Interviewer: What is the target, and what is the starting design?

Designer: The target is a DUF4952 domain-containing protein from Aquimarina, possibly just one domain of it, and the binder is a 66-residue minibinder. All structures and binding changes here are computed, and none is confirmed by measurement.

Interviewer: So we have these sequences.

Target: MIRLLFIFIILFYSCTNSTILQCGDLLSLYAEKPVELEFLECSKEKGQVILRSKYRVSGKDSKKIEQVLISKYGLGKLKFNCCGWESEKYGQINPSKIKAINPNFSILITMYGNAEKKDKNNTIYIEKNRNKIPYFYVIVEIVEV

Starting binder: NPLSSEELYNLILDLFFIKRRLKHFIRKIGDGDSEIVEILKALIAIVEAIIDELRREYHRQKREEQ

Co-folded model of the target and the binder:
Amino acid sequence: MIRLLFIFIILFYSCTNSTILQCGDLLSLYAEKPVELEFLECSKEKGQVILRSKYRVSGKDSKKIEQVLISKYGLGKLKFNCCGWESEKYGQINPSKIKAINPNFSILITMYGNAEKKDKNNTIYIEKNRNKIPYFYVIVEIVEV
Amino acid sequence: NPLSSEELYNLILDLFFIKRRLKHFIRKIGDGDSEIVEILKALIAIVEAIIDELRREYHRQKREEQ
């Protein structure tokens, strides 16, 4: 009786070390997360996107984070496009941990910031000073090819 | 030369990114110009069809590499 319970506990513990993807702070789980990035949420998706995590960073720190993501993950430089800033190319991470779960999985990273602001009269204008944009967002997705 | 599985993999990711940018443009335009939005939706459908064909070839090659 007691020996069977101990074996069951060991088997249960082994099962919890499964190769299942964890929805959450994907950068902390599978890569490196810069301290300036604030994790907001993770969602399970349908189709080619399996998991999506969203982060934010202040406008003041956005250039630092952009440079980190360019140098570490190959993010394209952010370009001003109409009404905000967008990365011109995704960053990519292929951690062994993710590839072990499914070799067709990849982590894609994008970054953007909305420069549109509303004044007290609901008139929309473009914030020209990037540092005054309250938040930039970083999207981290696990995609299946 | 046909595309390698590595080249197919990267092309599929690039097309997925293009599709996301097209969806972003639709969101920015909103409901104000339905003709442009419908053109962008048609482009997305074409990109999706290309992705599907490329995924089929990629997985065929991956099976062969087993």

How does the binder sit?

Designer: Its first helix lies across the target's strands and neighbouring loops. Binder Leu13, Phe16 and Phe17 cover a patch including target Val49, Tyr90, Leu108 and Val143, while binder Arg21, His24 and Lys28 all reach target Glu86. From the second helix, Arg55, Tyr58 and His59 gather around target Val145. This design is our first incumbent, the best so far, against which a mutant is judged.

Interviewer: Binder His24 hydrogen-bonds to target Glu86. If H24R were adopted, would it be worth keeping for binding purposes?

Designer: Not especially; predicted binding barely changes, so the incumbent stays. The arginine forms a salt bridge with Glu86 and rests against target Tyr112. With binder Arg21 and Lys28 already paired with that glutamate, another positive charge may add little.

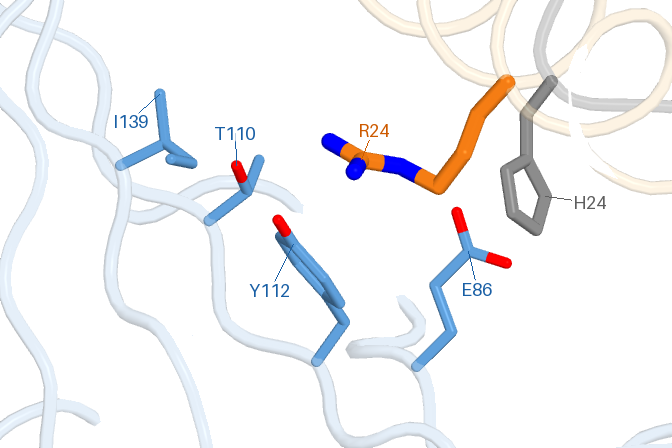
H24R near target Glu86, Thr110, Tyr112 and Ile139, with the old side chain gray, the new one orange and target residues blue. Throughout, dashed lines are the polar contacts of just the one model drawn; some don't hold up in repeat predictions, and the text doesn't count them.

Interviewer: Asp52, in the binder's second helix, has no lasting contact with the target. Excuse the basic question, but what does D52E do to affinity?

Designer: It leaves predicted affinity about where it is. The longer glutamate keeps the charge and finds no steady partner either.

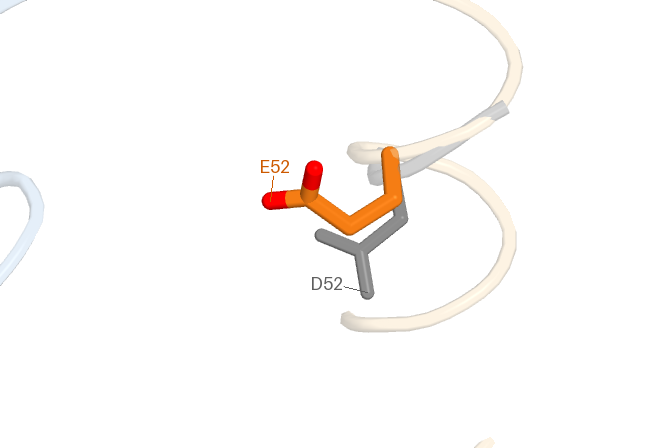
D52E, with no target residue near enough to be drawn.

Interviewer: Back to binder His24 and its hydrogen bond to Glu86. Is H24N a gain-of-affinity mutation?

Designer: No, computed affinity is essentially unchanged. Asparagine only grazes Glu86, which suggests the histidine's bond contributes little in this setting.

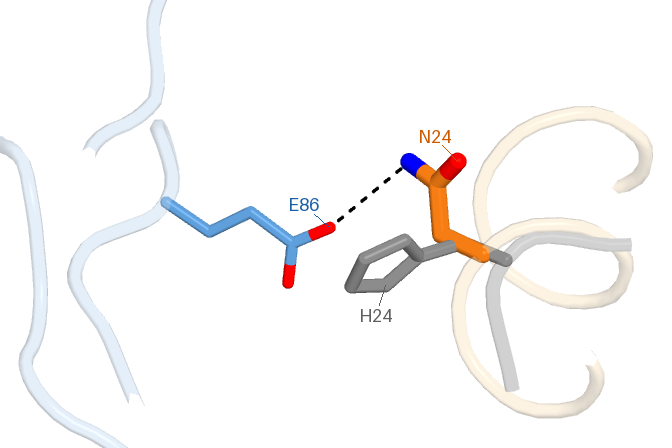
H24N beside target Glu86.

Interviewer: Ile51, in the binder's second helix, just brushes target Gln48. Would I51T be worth keeping?

Designer: Not especially; modelled binding hardly moves. Threonine, smaller and more polar but likewise branched near the backbone, makes the same glancing contact.

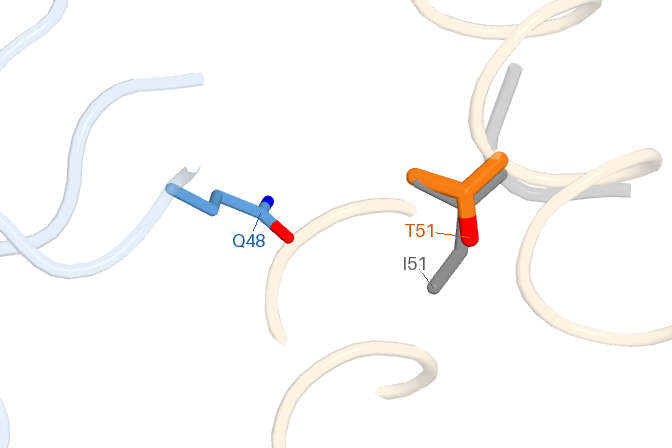
I51T beside target Gln48.

Interviewer: Binder Arg21 forms a salt bridge with target Glu86. What does R21L do to affinity?

Designer: It raises predicted affinity, and this mutant becomes the incumbent. Leucine itself hardly reaches Glu86, but its neighbours adjust: binder Lys19 hydrogen-bonds to target Gln48, Arg20 meets target Ile139, and His24 meets target Tyr112. Binder Tyr9 and Leu13 give up some contacts. Thinning the cluster of positive charges may let the helix settle better, and leucine suits a helix well.

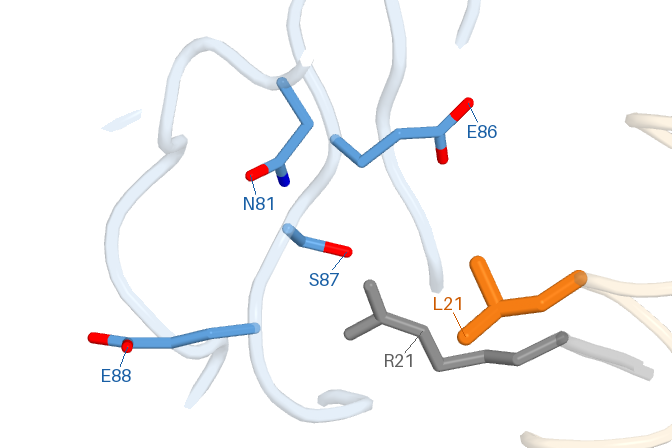
R21L near target Asn81, Glu86, Ser87 and Glu88.

Interviewer: Binder Phe17 lies against target Glu88, Lys89, Tyr90 and Thr110. Is F17V a gain-of-affinity mutation?

Designer: No, predicted affinity falls sharply, and no reliable binding arrangement emerges. Valine is probably too short to replace a broad ring spanning those residues, and it is less comfortable in a helix.

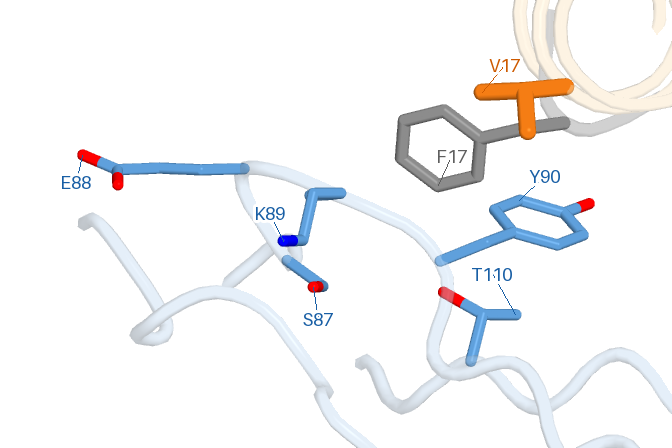
F17V with target Ser87, Glu88, Lys89, Tyr90 and Thr110.

Interviewer: Next door, binder Phe16 touches target Gln48, Val49 and Val143. Would F16L be worth adopting?

Designer: Not especially; computed binding is much the same. Leucine keeps Gln48 and Val143 but lets go of Val49. Elsewhere, binder Lys19 loses its hydrogen bond, while Tyr9 and Leu13 recover contacts. A sizeable hydrophobic side chain seems sufficient here, aromatic or not.

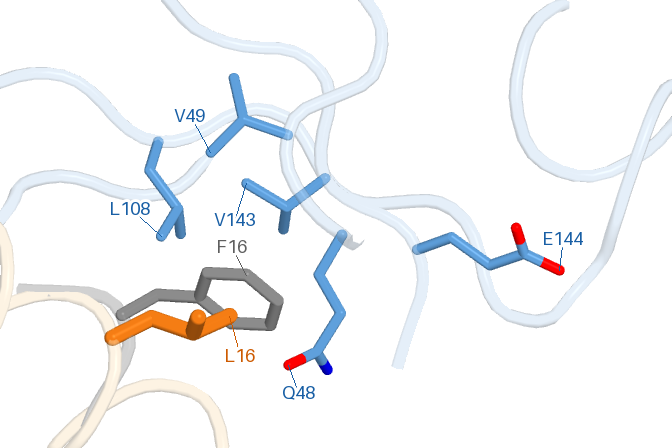
F16L among target Gln48, Val49, Leu108, Val143 and Glu144.

Interviewer: The binder's Glu48 rests on the target's Gln48, with a backbone hydrogen bond between them. What does E48I do to affinity?

Designer: It reduces predicted affinity. Isoleucine preserves both interactions, so the local contacts don't explain the decline. The first helix does change its fit: although binder Arg20 gains contacts, Leu13 and Asp14 lose target Tyr90, and Phe17 loses target Thr110. The bulky branched side chain may shift how the binder sits.

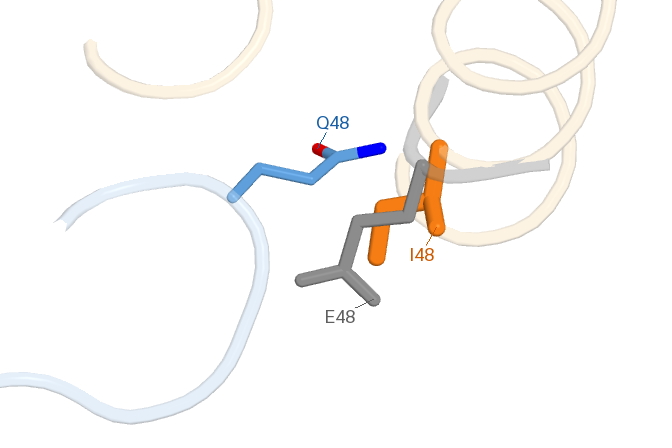
E48I on the binder, beside the target's Gln48.

Interviewer: Binder Lys19 hydrogen-bonds to that same Gln48. Is K19E a gain-of-affinity mutation?

Designer: No, it lowers modelled affinity. Glutamate scarcely reaches Gln48, binder Glu48 also loses hold of it, and Phe16 leaves target Val49. Gains at binder Tyr9 and Leu13 don't compensate. The shorter, oppositely charged side chain plausibly unsettles this edge of the interface.

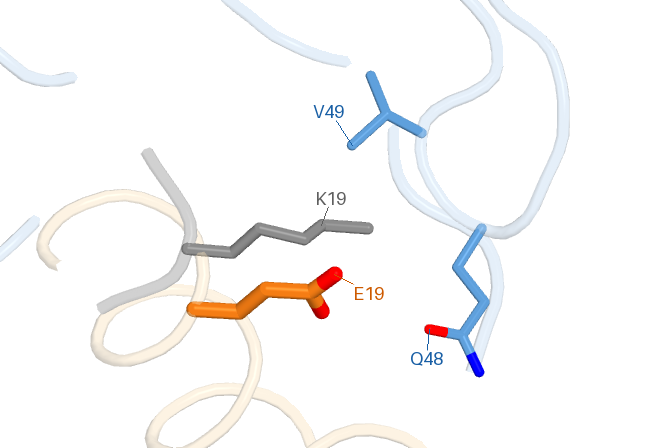
K19E near target Gln48 and Val49.

Interviewer: Return to binder Glu48, with its packing and backbone bond to target Gln48. Would E48A be worth keeping?

Designer: Not especially; predicted binding stays about level. Alanine makes no lasting contact, and binder Ile51 and Asp52 also disengage from Gln48, while Tyr9 gains contacts around target Asn104. The glutamate looks dispensable, so the trouble with isoleucine probably comes from what it introduces.

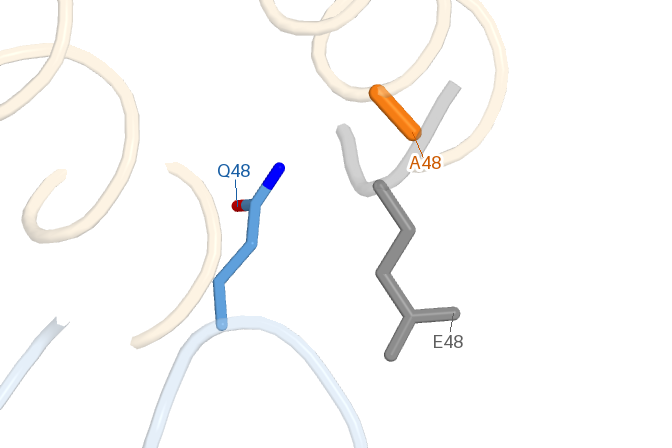
E48A on the binder, beside the target's Gln48.

Interviewer: Binder Leu13 nestles against target Tyr90, Gln92 and Leu108. What does L13Q do to affinity?

Designer: It greatly reduces predicted affinity, leaving no dependable placement for the binder. Glutamine is similar in size, but its polar amide is probably costly to bury against a ring and a leucine.

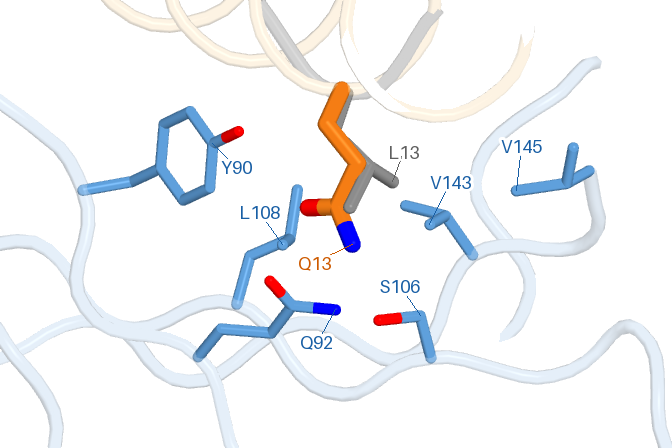
L13Q laid onto the earlier design's pose, near target Tyr90, Gln92, Leu108 and Val143.

Interviewer: Binder Phe25 only skims target Glu86. Is F25Y a gain-of-affinity mutation?

Designer: No, computed affinity is about the same. Tyrosine stays just as peripheral, and its added hydroxyl finds no steady partner on the target.

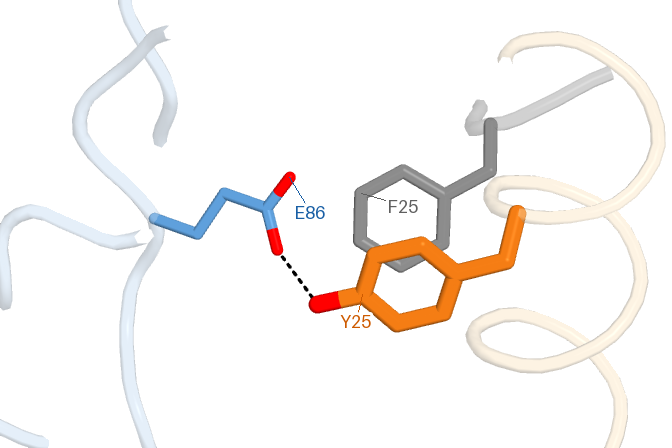
F25Y beside target Glu86.

Interviewer: Binder Tyr9 hydrogen-bonds to target Lys99 and Ser106 and leans on Val145. Would Y9V be worth adopting?

Designer: No, predicted binding declines. Valine still touches Val145 but has neither the reach nor the hydroxyl for those bonds, which likely explains the loss. Some contacts appear elsewhere, but those that binder Lys19, Arg20 and His24 gained with R21L disappear.

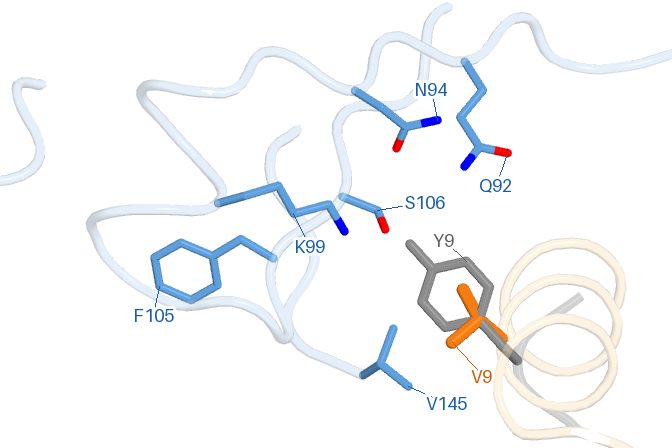
Y9V near target Gln92, Lys99, Ser106 and Val145.

Interviewer: In the incumbent, which carries R21L, binder His24 hydrogen-bonds to target Glu86 and sits against it and Tyr112. What does H24R do to affinity here?

Designer: It raises predicted affinity, giving a new incumbent with both mutations. The arginine forms a salt bridge with Glu86 and keeps the Tyr112 contact, though binder Arg27 now comes close to the like-charged target Lys54. This same mutation made little difference alongside Arg21, so I infer that its charge counts for more once that competitor for Glu86 is gone.

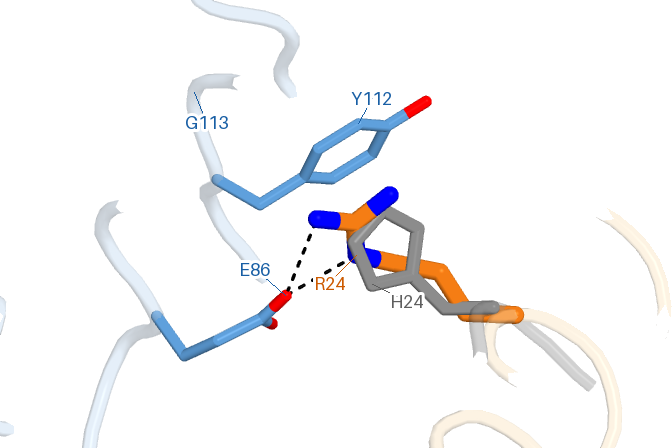
H24R near target Glu86, Tyr112 and Gly113.

Interviewer: Binder Ile51 now sits against target Gln48. Is I51L a gain-of-affinity mutation?

Designer: No, modelled affinity drops steeply. Leucine has no steady target contact, and binder Glu48 loses its hold on Gln48 too. Since alanine at binder position 48 shed similar contacts harmlessly, that hardly explains so large a fall. Branching near the backbone may matter, as threonine shares it with isoleucine, but threonine was tolerated in a different background.

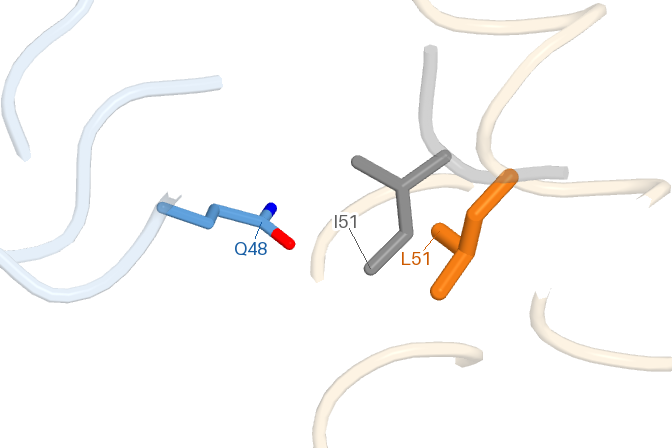
I51L beside target Gln48.

Interviewer: Binder Arg55 forms a salt bridge with target Glu144, hydrogen-bonds to its backbone and lies against Val145. Would R55L be worth keeping?

Designer: No, predicted binding is far worse, and the complex has no trustworthy arrangement. Leucine can supply neither the charge nor the hydrogen bond, which probably anchor the second helix.

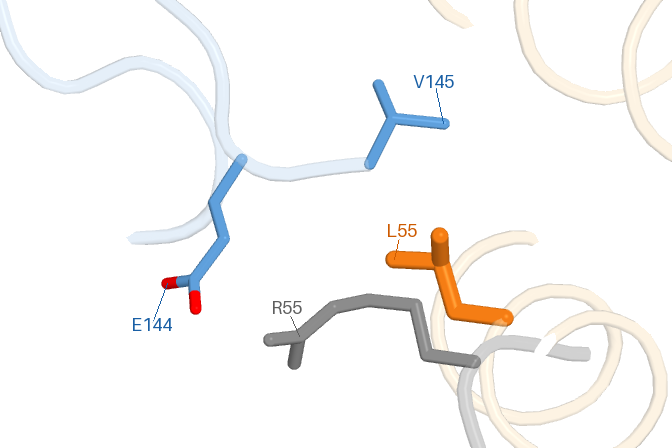
R55L with target Glu144 and Val145.

Interviewer: Binder Asp14 hydrogen-bonds to target Tyr90. What does D14R do to affinity?

Designer: It cuts computed affinity severely. Arginine loses that bond and merely brushes target Glu88 and Lys89. Despite gains at binder Tyr9 and Arg20, the central packing loosens: Leu13 loses target Tyr90, Phe16 loses Leu108, and Phe17 loses Thr110. The short acid may help hold the helix in register against Tyr90.

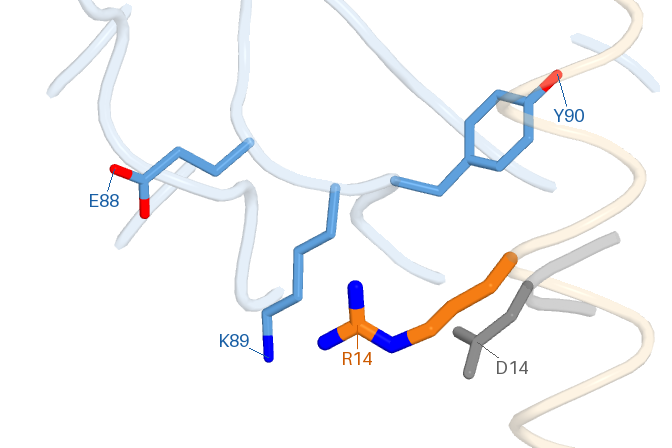
D14R near target Glu88, Lys89 and Tyr90.

Interviewer: Binder Leu13 is in contact with target Tyr90 and Leu108. Is L13A a gain-of-affinity mutation?

Designer: No, predicted affinity is much lower, with no credible docking position. Alanine is nonpolar but probably leaves a gap. Together with the glutamine result, this suggests the site needs both bulk and hydrophobicity.

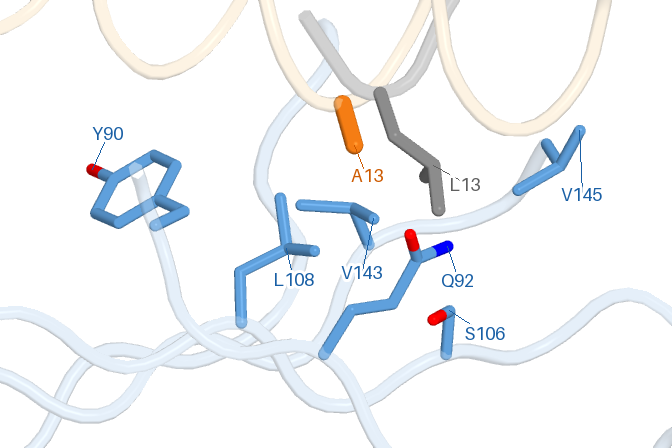
L13A near target Tyr90, Gln92, Leu108 and Val143.

Interviewer: Which design comes out best overall?

Designer: The one carrying R21L and H24R. It is predicted to bind far better than the start, and its interface is modelled with confidence.

Final binder: NPLSSEELYNLILDLFFIKRLLKRFIRKIGDGDSEIVEILKALIAIVEAIIDELRREYHRQKREEQ

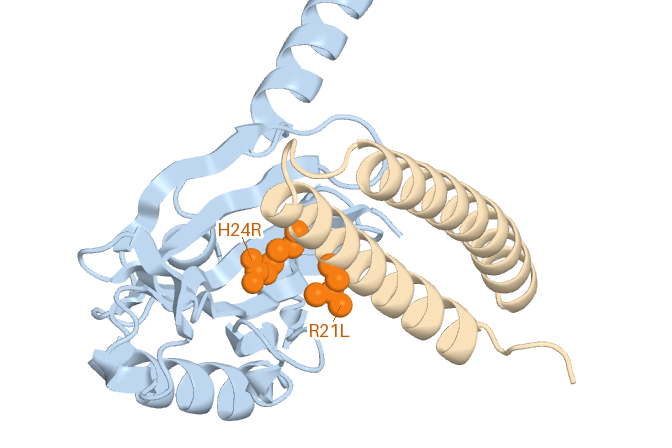
The whole final complex, with the target pale blue, the binder pale orange and the side chains changed by R21L and H24R as orange spheres.

Interviewer: So what does this target want from a binder?

Designer: The predictions favor a hydrophobic centre on the first helix: Leu13 against target Tyr90 and Leu108, Phe17 across the target's Glu88 to Tyr90 stretch, and phenylalanine or leucine at binder position 16. Around it they favor well-placed polar side chains: binder Tyr9 for its reach and hydroxyl, Asp14 for target Tyr90, Lys19 for target Gln48, and Arg55 for target Glu144. Near target Glu86, they prefer arginine at binder position 24 with leucine at 21 over arginines at both.

They argue against shrinking binder residues 9, 13 or 17, making 13 polar, reversing the charge at 14 or 19, or replacing Arg55 with leucine. Near target Gln48, they disfavor isoleucine at binder position 48 and leucine at 51. Conservative changes at binder positions 25 and 52 look tolerable, but bring no expected gain.